Researcher: A tyrosine on a helix is the only aromatic residue in this site on our target, a pyridoxamine 5'-phosphate oxidase family protein.

The target: MRKEIPVLTDDLIKEKFLDIIVASFQTMIFATIDDNNHGHSNAADIELRDGEKLVFSTIVNGAFYNRLKKHPYISITGLKGDKTMNSLAFTVNGKVKEVDSSYLNKIYETHPEMKDIDATDPDSSKDTLRPFAIEPIDGQVYY

The starting nanobody: DVQLVESGGGLVQPGGSLRLSCAASESNFSKYPWAWYRQGPGEQRELVAVIHRGGATQYADSVKGRFTISRDNAKNMVYLLMSNLRPEDTAVYYCNRILGKPWGQGTQVTVSS

A model of the two together, with the target as the first chain:
Amino acid sequence: MRKEIPVLTDDLIKEKFLDIIVASFQTMIFATIDDNNHGHSNAADIELRDGEKLVFSTIVNGAFYNRLKKHPYISITGLKGDKTMNSLAFTVNGKVKEVDSSYLNKIYETHPEMKDIDATDPDSSKDTLRPFAIEPIDGQVYY
Amino acid sequence: DVQLVESGGGLVQPGGSLRLSCAASESNFSKYPWAWYRQGPGEQRELVAVIHRGGATQYADSVKGRFTISRDNAKNMVYLLMSNLRPEDTAVYYCNRILGKPWGQGTQVTVSS
Repeated sequence: MRKEIPVLTDDLIKEKFLDIIVASFQTMIFATIDDNNHGHSNAADIELRDGEKLVFSTIVNGAFYNRLKKHPYISITGLKGDKTMNSLAFTVNGKVKEVDSSYLNKIYETHPEMKDIDATDPDSSKDTLRPFAIEPIDGQVYY
Repeated sequence: DVQLVESGGGLVQPGGSLRLSCAASESNFSKYPWAWYRQGPGEQRELVAVIHRGGATQYADSVKGRFTISRDNAKNMVYLLMSNLRPEDTAVYYCNRILGKPWGQGTQVTVSS
């Protein structure tokens, strides 16, 4: 078993690590907890790097969204490889926060009108994606 | 402009299954997340399933475990496999990219005995 434990306190290592995550491991497994301290696993895509943050989005009408809002400390895991010794794995422990919906425009490089979410419509109940930013706390890379 | 053609709806008994299809005329199809929405009589359109660019899927709680969204980037197609259908699933179903305009005509799903 190969083990490599990079420290995310060095700015250069942190910078390279986050770029590798976005480039190599777009779909990740997110570990979250519920109100009973039970763990849950969900797949989500890391869509964008914004400075030291990783950005993803999720549907607002789901248990995953609610767990992120109430229990914002998470772990994400990616695995890349062909099931041989040429596998690359990583984990990141981080804190999430919901960010402004303009981050969806940054992810998709579009300037959509918010036509299905009209701020002047008091009955707007449109479900949509909500973007979150992950601030990494620490992480590990395995070969 | 994106053109969207939904199909595969119909009348089905409770507990039945349907597979919806969405053909999209979008040159950057693979760069967007795609979603299915539904709108029941007198209701607002609601997001029920999304498939992200990397293939991760997410579902509204009301359909989780019963519906499966998928995509075929080579054919510019989005699918919704609906199983164990219930009367409350009766709606017009629409596909779109997230934040997308305009909407297609949708495909009617009616679950009734």

Modeller: Every structure and outcome here reflects a prediction of the interface, not a measurement. Edited residues are the binder's, and each step starts from the current lead.

Researcher: First is Q58→G in CDR2. Q58 packs against and hydrogen-bonds to target T58 and I59. Tighter or looser?

Modeller: Predicted far looser, with no reliable placement. Glycine has no side chain to make those contacts, which probably explains it.

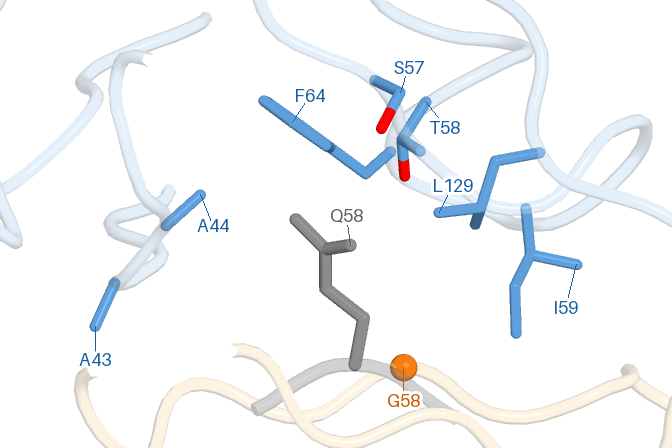
Q58→G near target T58 and I59, with the old side chain gray, the new orange and target residues blue. Here and below, any dashes link polar atoms that lie close in one sampled model; only those that persist from model to model count as bonds in the text.

Researcher: T57→S in CDR2 comes with L99→W in CDR3. T57 grazes target A43, and L99 rests on target L104. An improvement?

Modeller: No, predicted binding is about the same, so neither stays. W99 adds target I117, A119 and T128, but those contacts bring no evident gain.

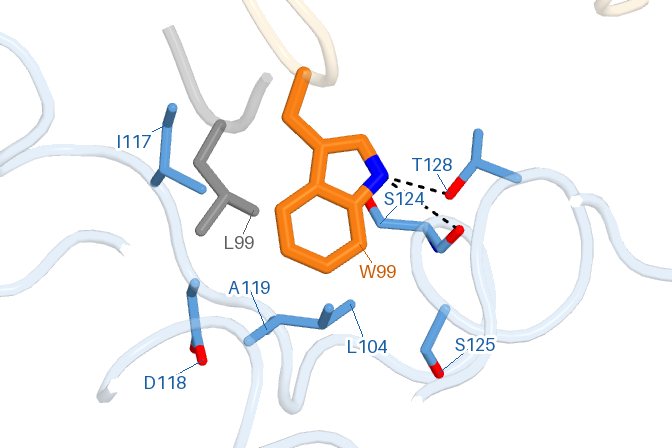
L99→W near target L104, I117, A119 and T128.

Researcher: Where do S30→G and P33→R in CDR1 land, with Q58→E and K101→R? S30 has no steady partner, while P33 touches target Y108, Q58 target T58 and I59, and K101 target D116.

Modeller: Far below the current lead in the prediction, without a settled pose. No single edit can be blamed.

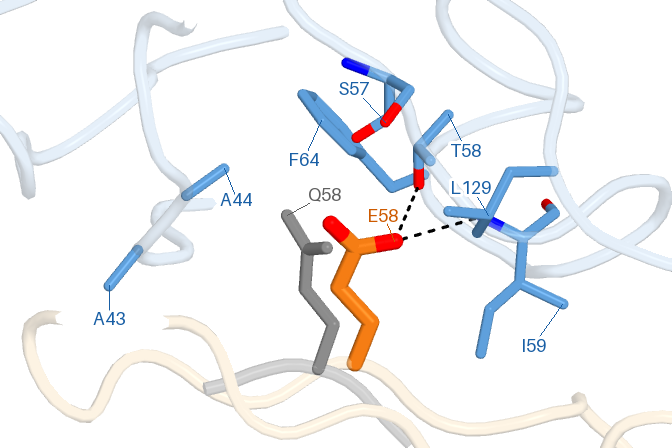
Q58→E near target S57, T58 and I59.

Researcher: H52→F changes a CDR2 histidine lying against target D45 and L129. Tighter or looser?

Modeller: Predicted tighter, and it becomes the current lead. F52 packs against target D45, binder R53's backbone bonds to that aspartate, and framework Y37 meets target S125. A less polar ring may be easier to bury here.

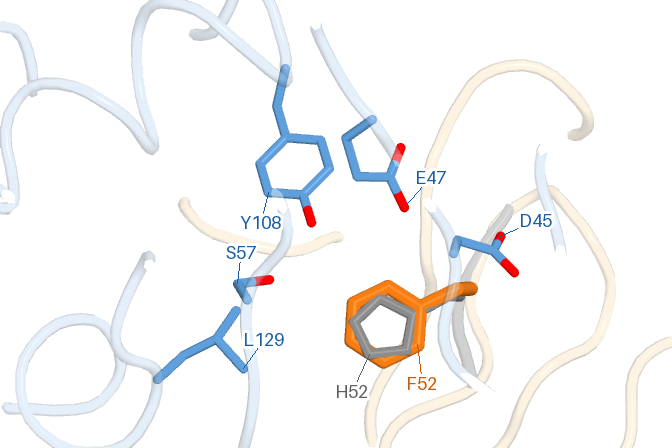
H52→F near target D45, S57 and L129.

Researcher: Is R53→H with I98→L an improvement? R53 salt-bridges target E47, and I98 touches target Y108 and L129.

Modeller: No, a predicted regression. L98 keeps target L129, but H53 only brushes target D45 and E47. Histidine is shorter and mostly neutral, so the lost salt bridge is a plausible cause, though not isolated.

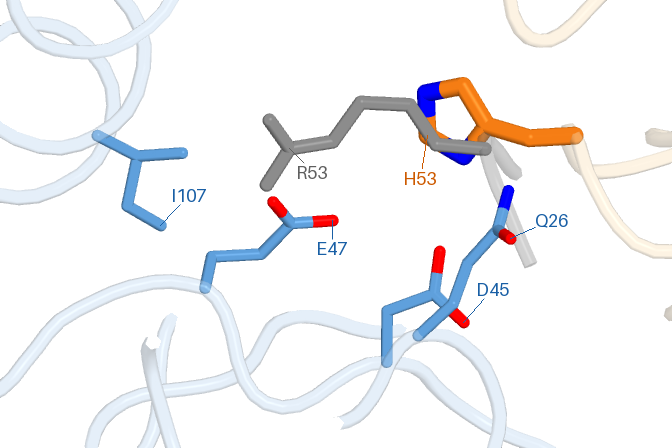
R53→H near target D45 and E47.

Researcher: Where does Q58→N with G100→F land? Q58 bonds to target S57, T58 and I59, while G100 has no steady partner.

Modeller: Far below, as modelled, with no dependable pose. Asparagine may be too short for those bonds, or phenylalanine may disturb CDR3.

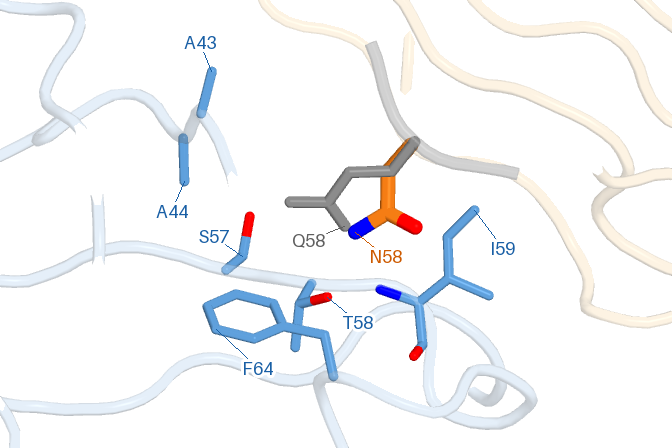
Q58→N laid onto the earlier pose, near target S57, T58 and I59.

Researcher: Take Q58→E, I98→V, L99→G and G100→A. Q58 has those same bonds, I98 touches target Y108 and L129, L99 meets target L104, N105 and K126, and G100 is free. Tighter or looser?

Modeller: Predicted tighter, and all four join the current lead. The pose shifts: E58 holds target T58 and I59, V98 meets target S125, T128 and L129, and binder Y37 hydrogen-bonds to target T128. G99 skims the surface and A100 stays free. Smaller side chains at 98 and 99 may let the binder reseat, but the credit belongs to the set.

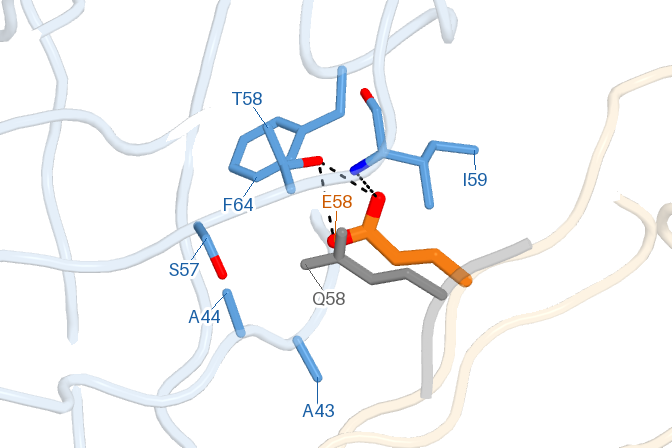
Q58→E near target T58, I59 and F64.

Researcher: Are R53→G, Y59→L, R97→K and G99→D an improvement? R53 pairs with target E47, and R97 bonds to target T120. Y59 grazes target I59, and G99 the target's T120 to S125 stretch.

Modeller: No, a large predicted regression, with no clear placement. Losing the salt bridge could contribute, as could putting an acid near target D121.

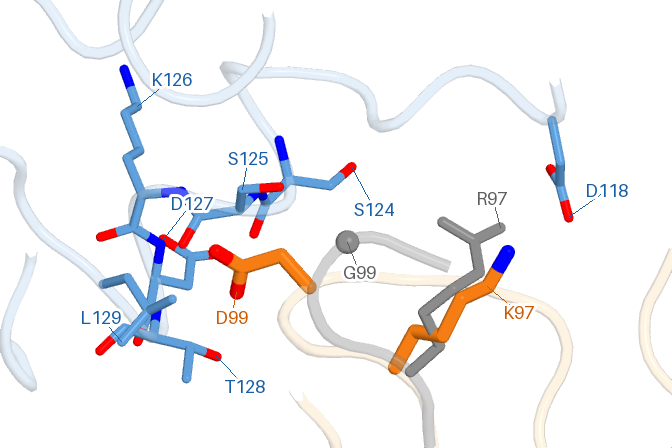
G99→D and R97→K laid onto the earlier pose, near target D118, S125 and D127.

Researcher: Where does A56→F with G99→Y land? A56, in CDR2, sits against target A43 and A44, and G99 skims target D121 and its neighbours.

Modeller: Far below, by prediction, and the pose is uncertain. Either ring might crowd a spot that held a small residue.

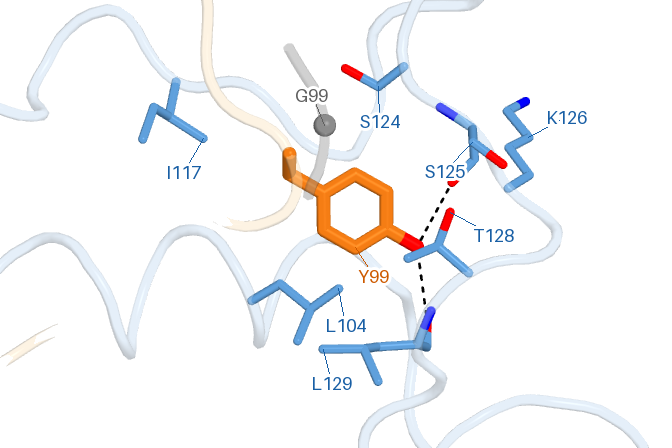
G99→Y near target L104, S125 and T128.

Researcher: K31→G accompanies G99→D. K31, in CDR1, brushes target Y108, and G99 has the same light contacts. Tighter or looser?

Modeller: Predicted far looser. The binder shifts, D99 only grazes target L104, M114 and T128, and binder Y37 loses its bond to T128. The target's acidic loop may repel aspartate, though losing lysine could matter too.

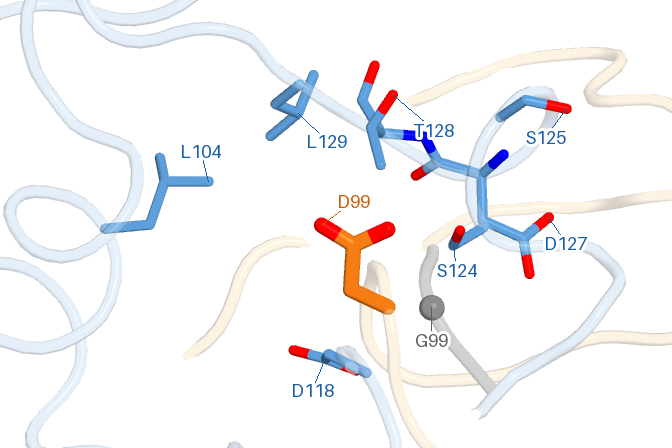
G99→D near target L104, D118 and T128.

Researcher: Do P33→M, F52→K, V98→I and G99→R improve binding? P33, F52 and V98 all touch target L129, while G99 lies by target S125.

Modeller: No, the prediction is much worse, with no trustworthy pose. Charge and extra bulk may disrupt the nonpolar cluster around target L129.

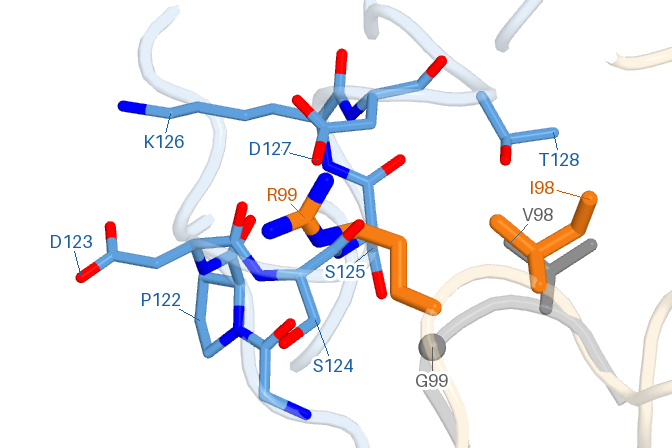
G99→R and V98→I laid onto the earlier pose, near target D121, S125 and T128.

Researcher: Where do K31→I, E58→G, V98→I and G99→R land? K31 and G99 touch lightly, E58 holds target T58 and I59, and V98 meets target S125, T128 and L129.

Modeller: Far below, as computed, without a settled placement. Glycine at 58 was damaging alone, making it a likely contributor.

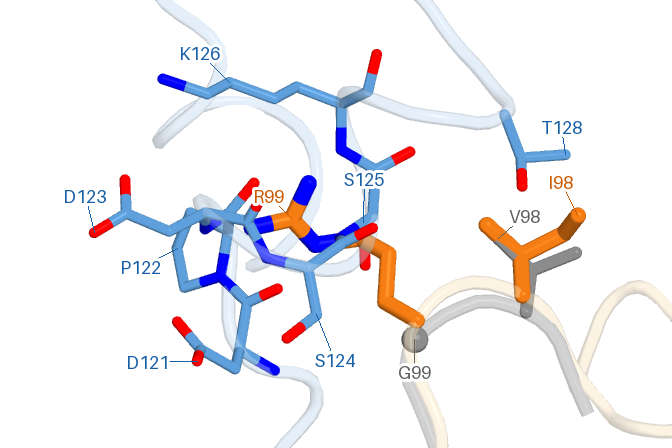
G99→R and V98→I laid onto the earlier pose, near target D121, D123 and S125.

Researcher: E58→L and R97→Y replace residues bonded to target T58 and T120, respectively. Tighter or looser?

Modeller: Predicted far looser, with no reliable pose. Leucine's side chain cannot hydrogen-bond, a plausible cause, although the tyrosine may also hurt.

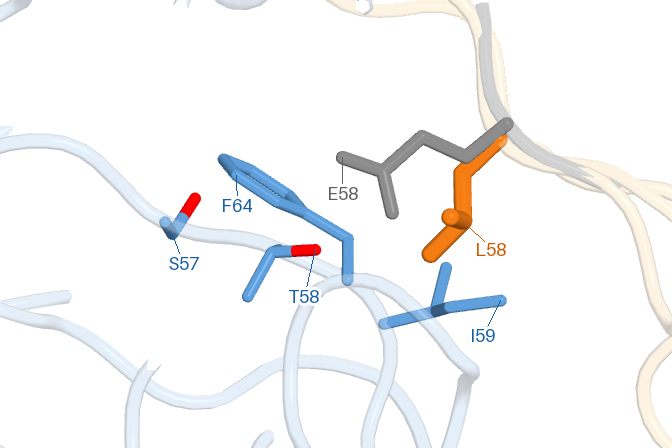
E58→L laid onto the earlier pose, near target T58 and I59.

Researcher: Are P33→V, F52→R, R97→K and V98→N an improvement? R97 bonds to target T120, and the other three surround target L129.

Modeller: No, a large predicted regression, and the placement is unresolved. Arginine and asparagine probably make poor neighbours for that leucine, but neither is tested alone.

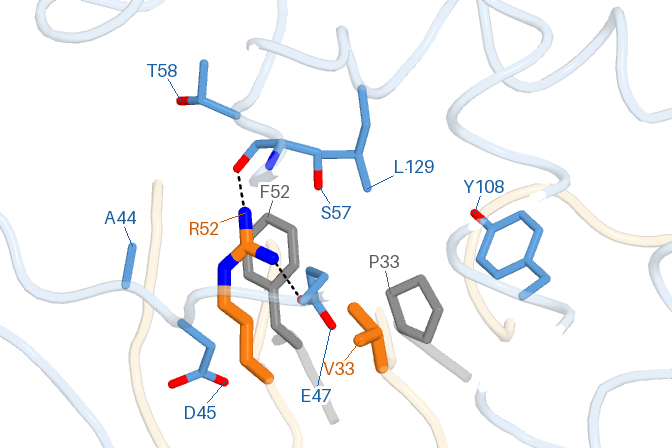
F52→R and P33→V near target D45, Y108 and L129.

Researcher: Where does A56→L with A100→Y land? A56 touches target A43 and A44, and A100 has no steady partner.

Modeller: Above the current lead in the prediction, so both are kept. L56 spans target T27, A43, A44 and D45, although binder G54 loses its backbone bonds. Y100 makes no steady contact, so leucine's broader packing is the likelier reason, though an indirect effect of tyrosine is possible.

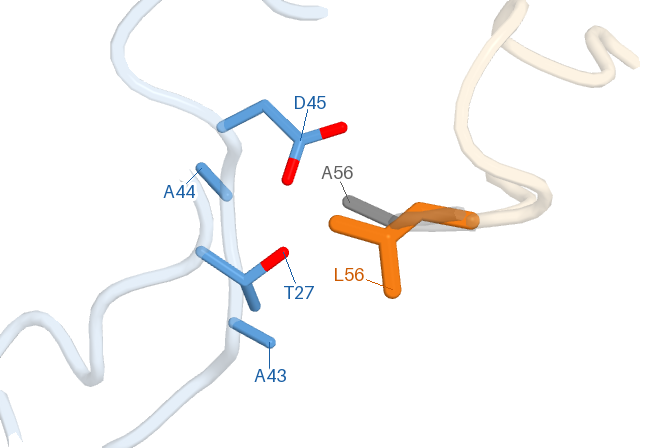
A56→L near target T27, A43, A44 and D45.

Researcher: P33→S comes with L56→F. P33 rests on target Y108 and L129, and L56 covers the patch just described. Tighter or looser?

Modeller: Predicted far looser, with no convincing pose. Phenylalanine may be too bulky at 56, and serine gives up proline's rigid, nonpolar ring.

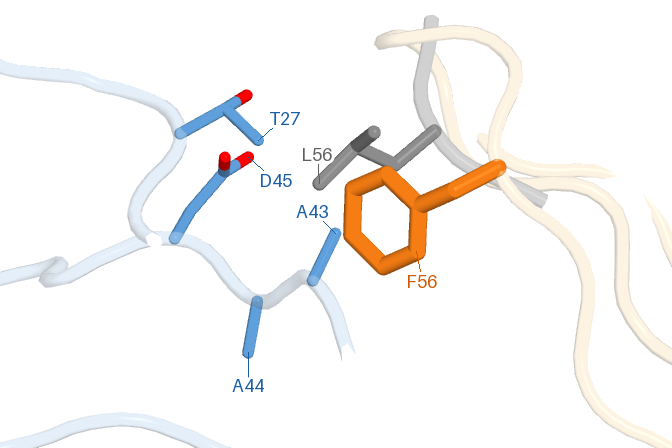
L56→F near target T27, A43, A44 and D45.

Researcher: Is L56→G with G99→L an improvement? L56 covers that same patch, and G99 now bonds backbone to backbone with target D121.

Modeller: No, a large predicted regression. The pose shifts, G56 only skims target T27 and D45, L99 meets target L104, and binder Y37 loses target T128. Lost packing at 56 and added bulk at 99 may both unseat the binder.

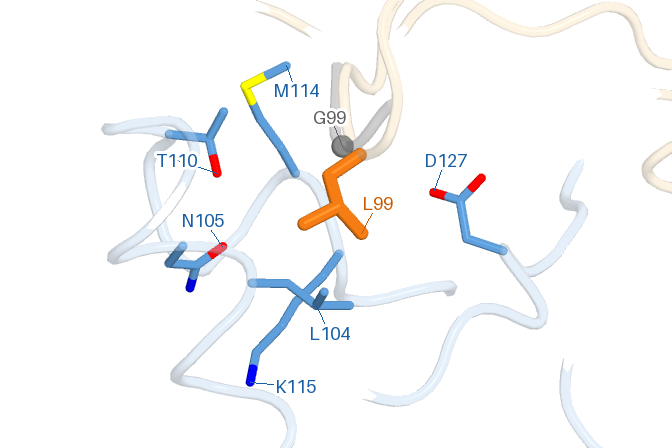
G99→L with the old binder laid onto the new pose, near target L104, N105 and M114.

Researcher: Which design is best overall?

Modeller: The one carrying H52→F, A56→L, Q58→E, I98→V, L99→G and G100→Y. It is predicted to bind far better than the start, with a confidently modelled interface.

Its sequence: DVQLVESGGGLVQPGGSLRLSCAASESNFSKYPWAWYRQGPGEQRELVAVIFRGGLTEYADSVKGRFTISRDNAKNMVYLLMSNLRPEDTAVYYCNRVGYKPWGQGTQVTVSS

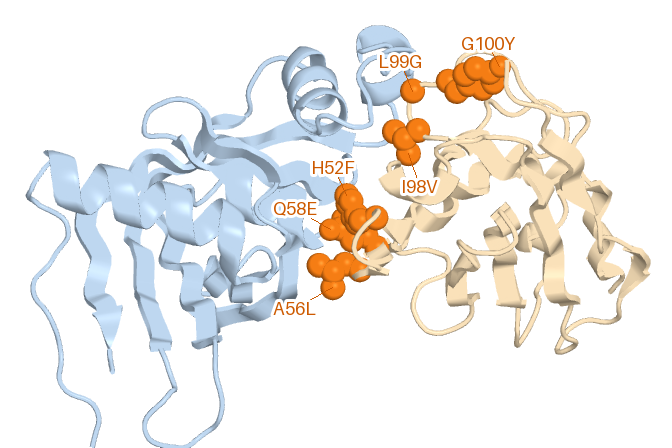
The final complex, target pale blue and binder pale orange, with side chains that differ from the start as orange spheres.

Researcher: What does this target want from a binder?

Modeller: The predictions favor nonpolar packing around target L129, from binder P33, V50, F52 and V98, and leucine at 56 over target A43 and A44. They also favor polar anchors: glutamate or glutamine at 58 for target T58 and I59, arginine at 53 for target E47, and Y37 for target T128. In the final pose they prefer glycine at 99, although the starting design tolerates tryptophan there.

They argue most directly against removing the side chain at 58. From combined edits only, they also disfavor asparagine or leucine at 58, positive charge at 52, phenylalanine or glycine at 56, and replacing binder P33, R53 or R97.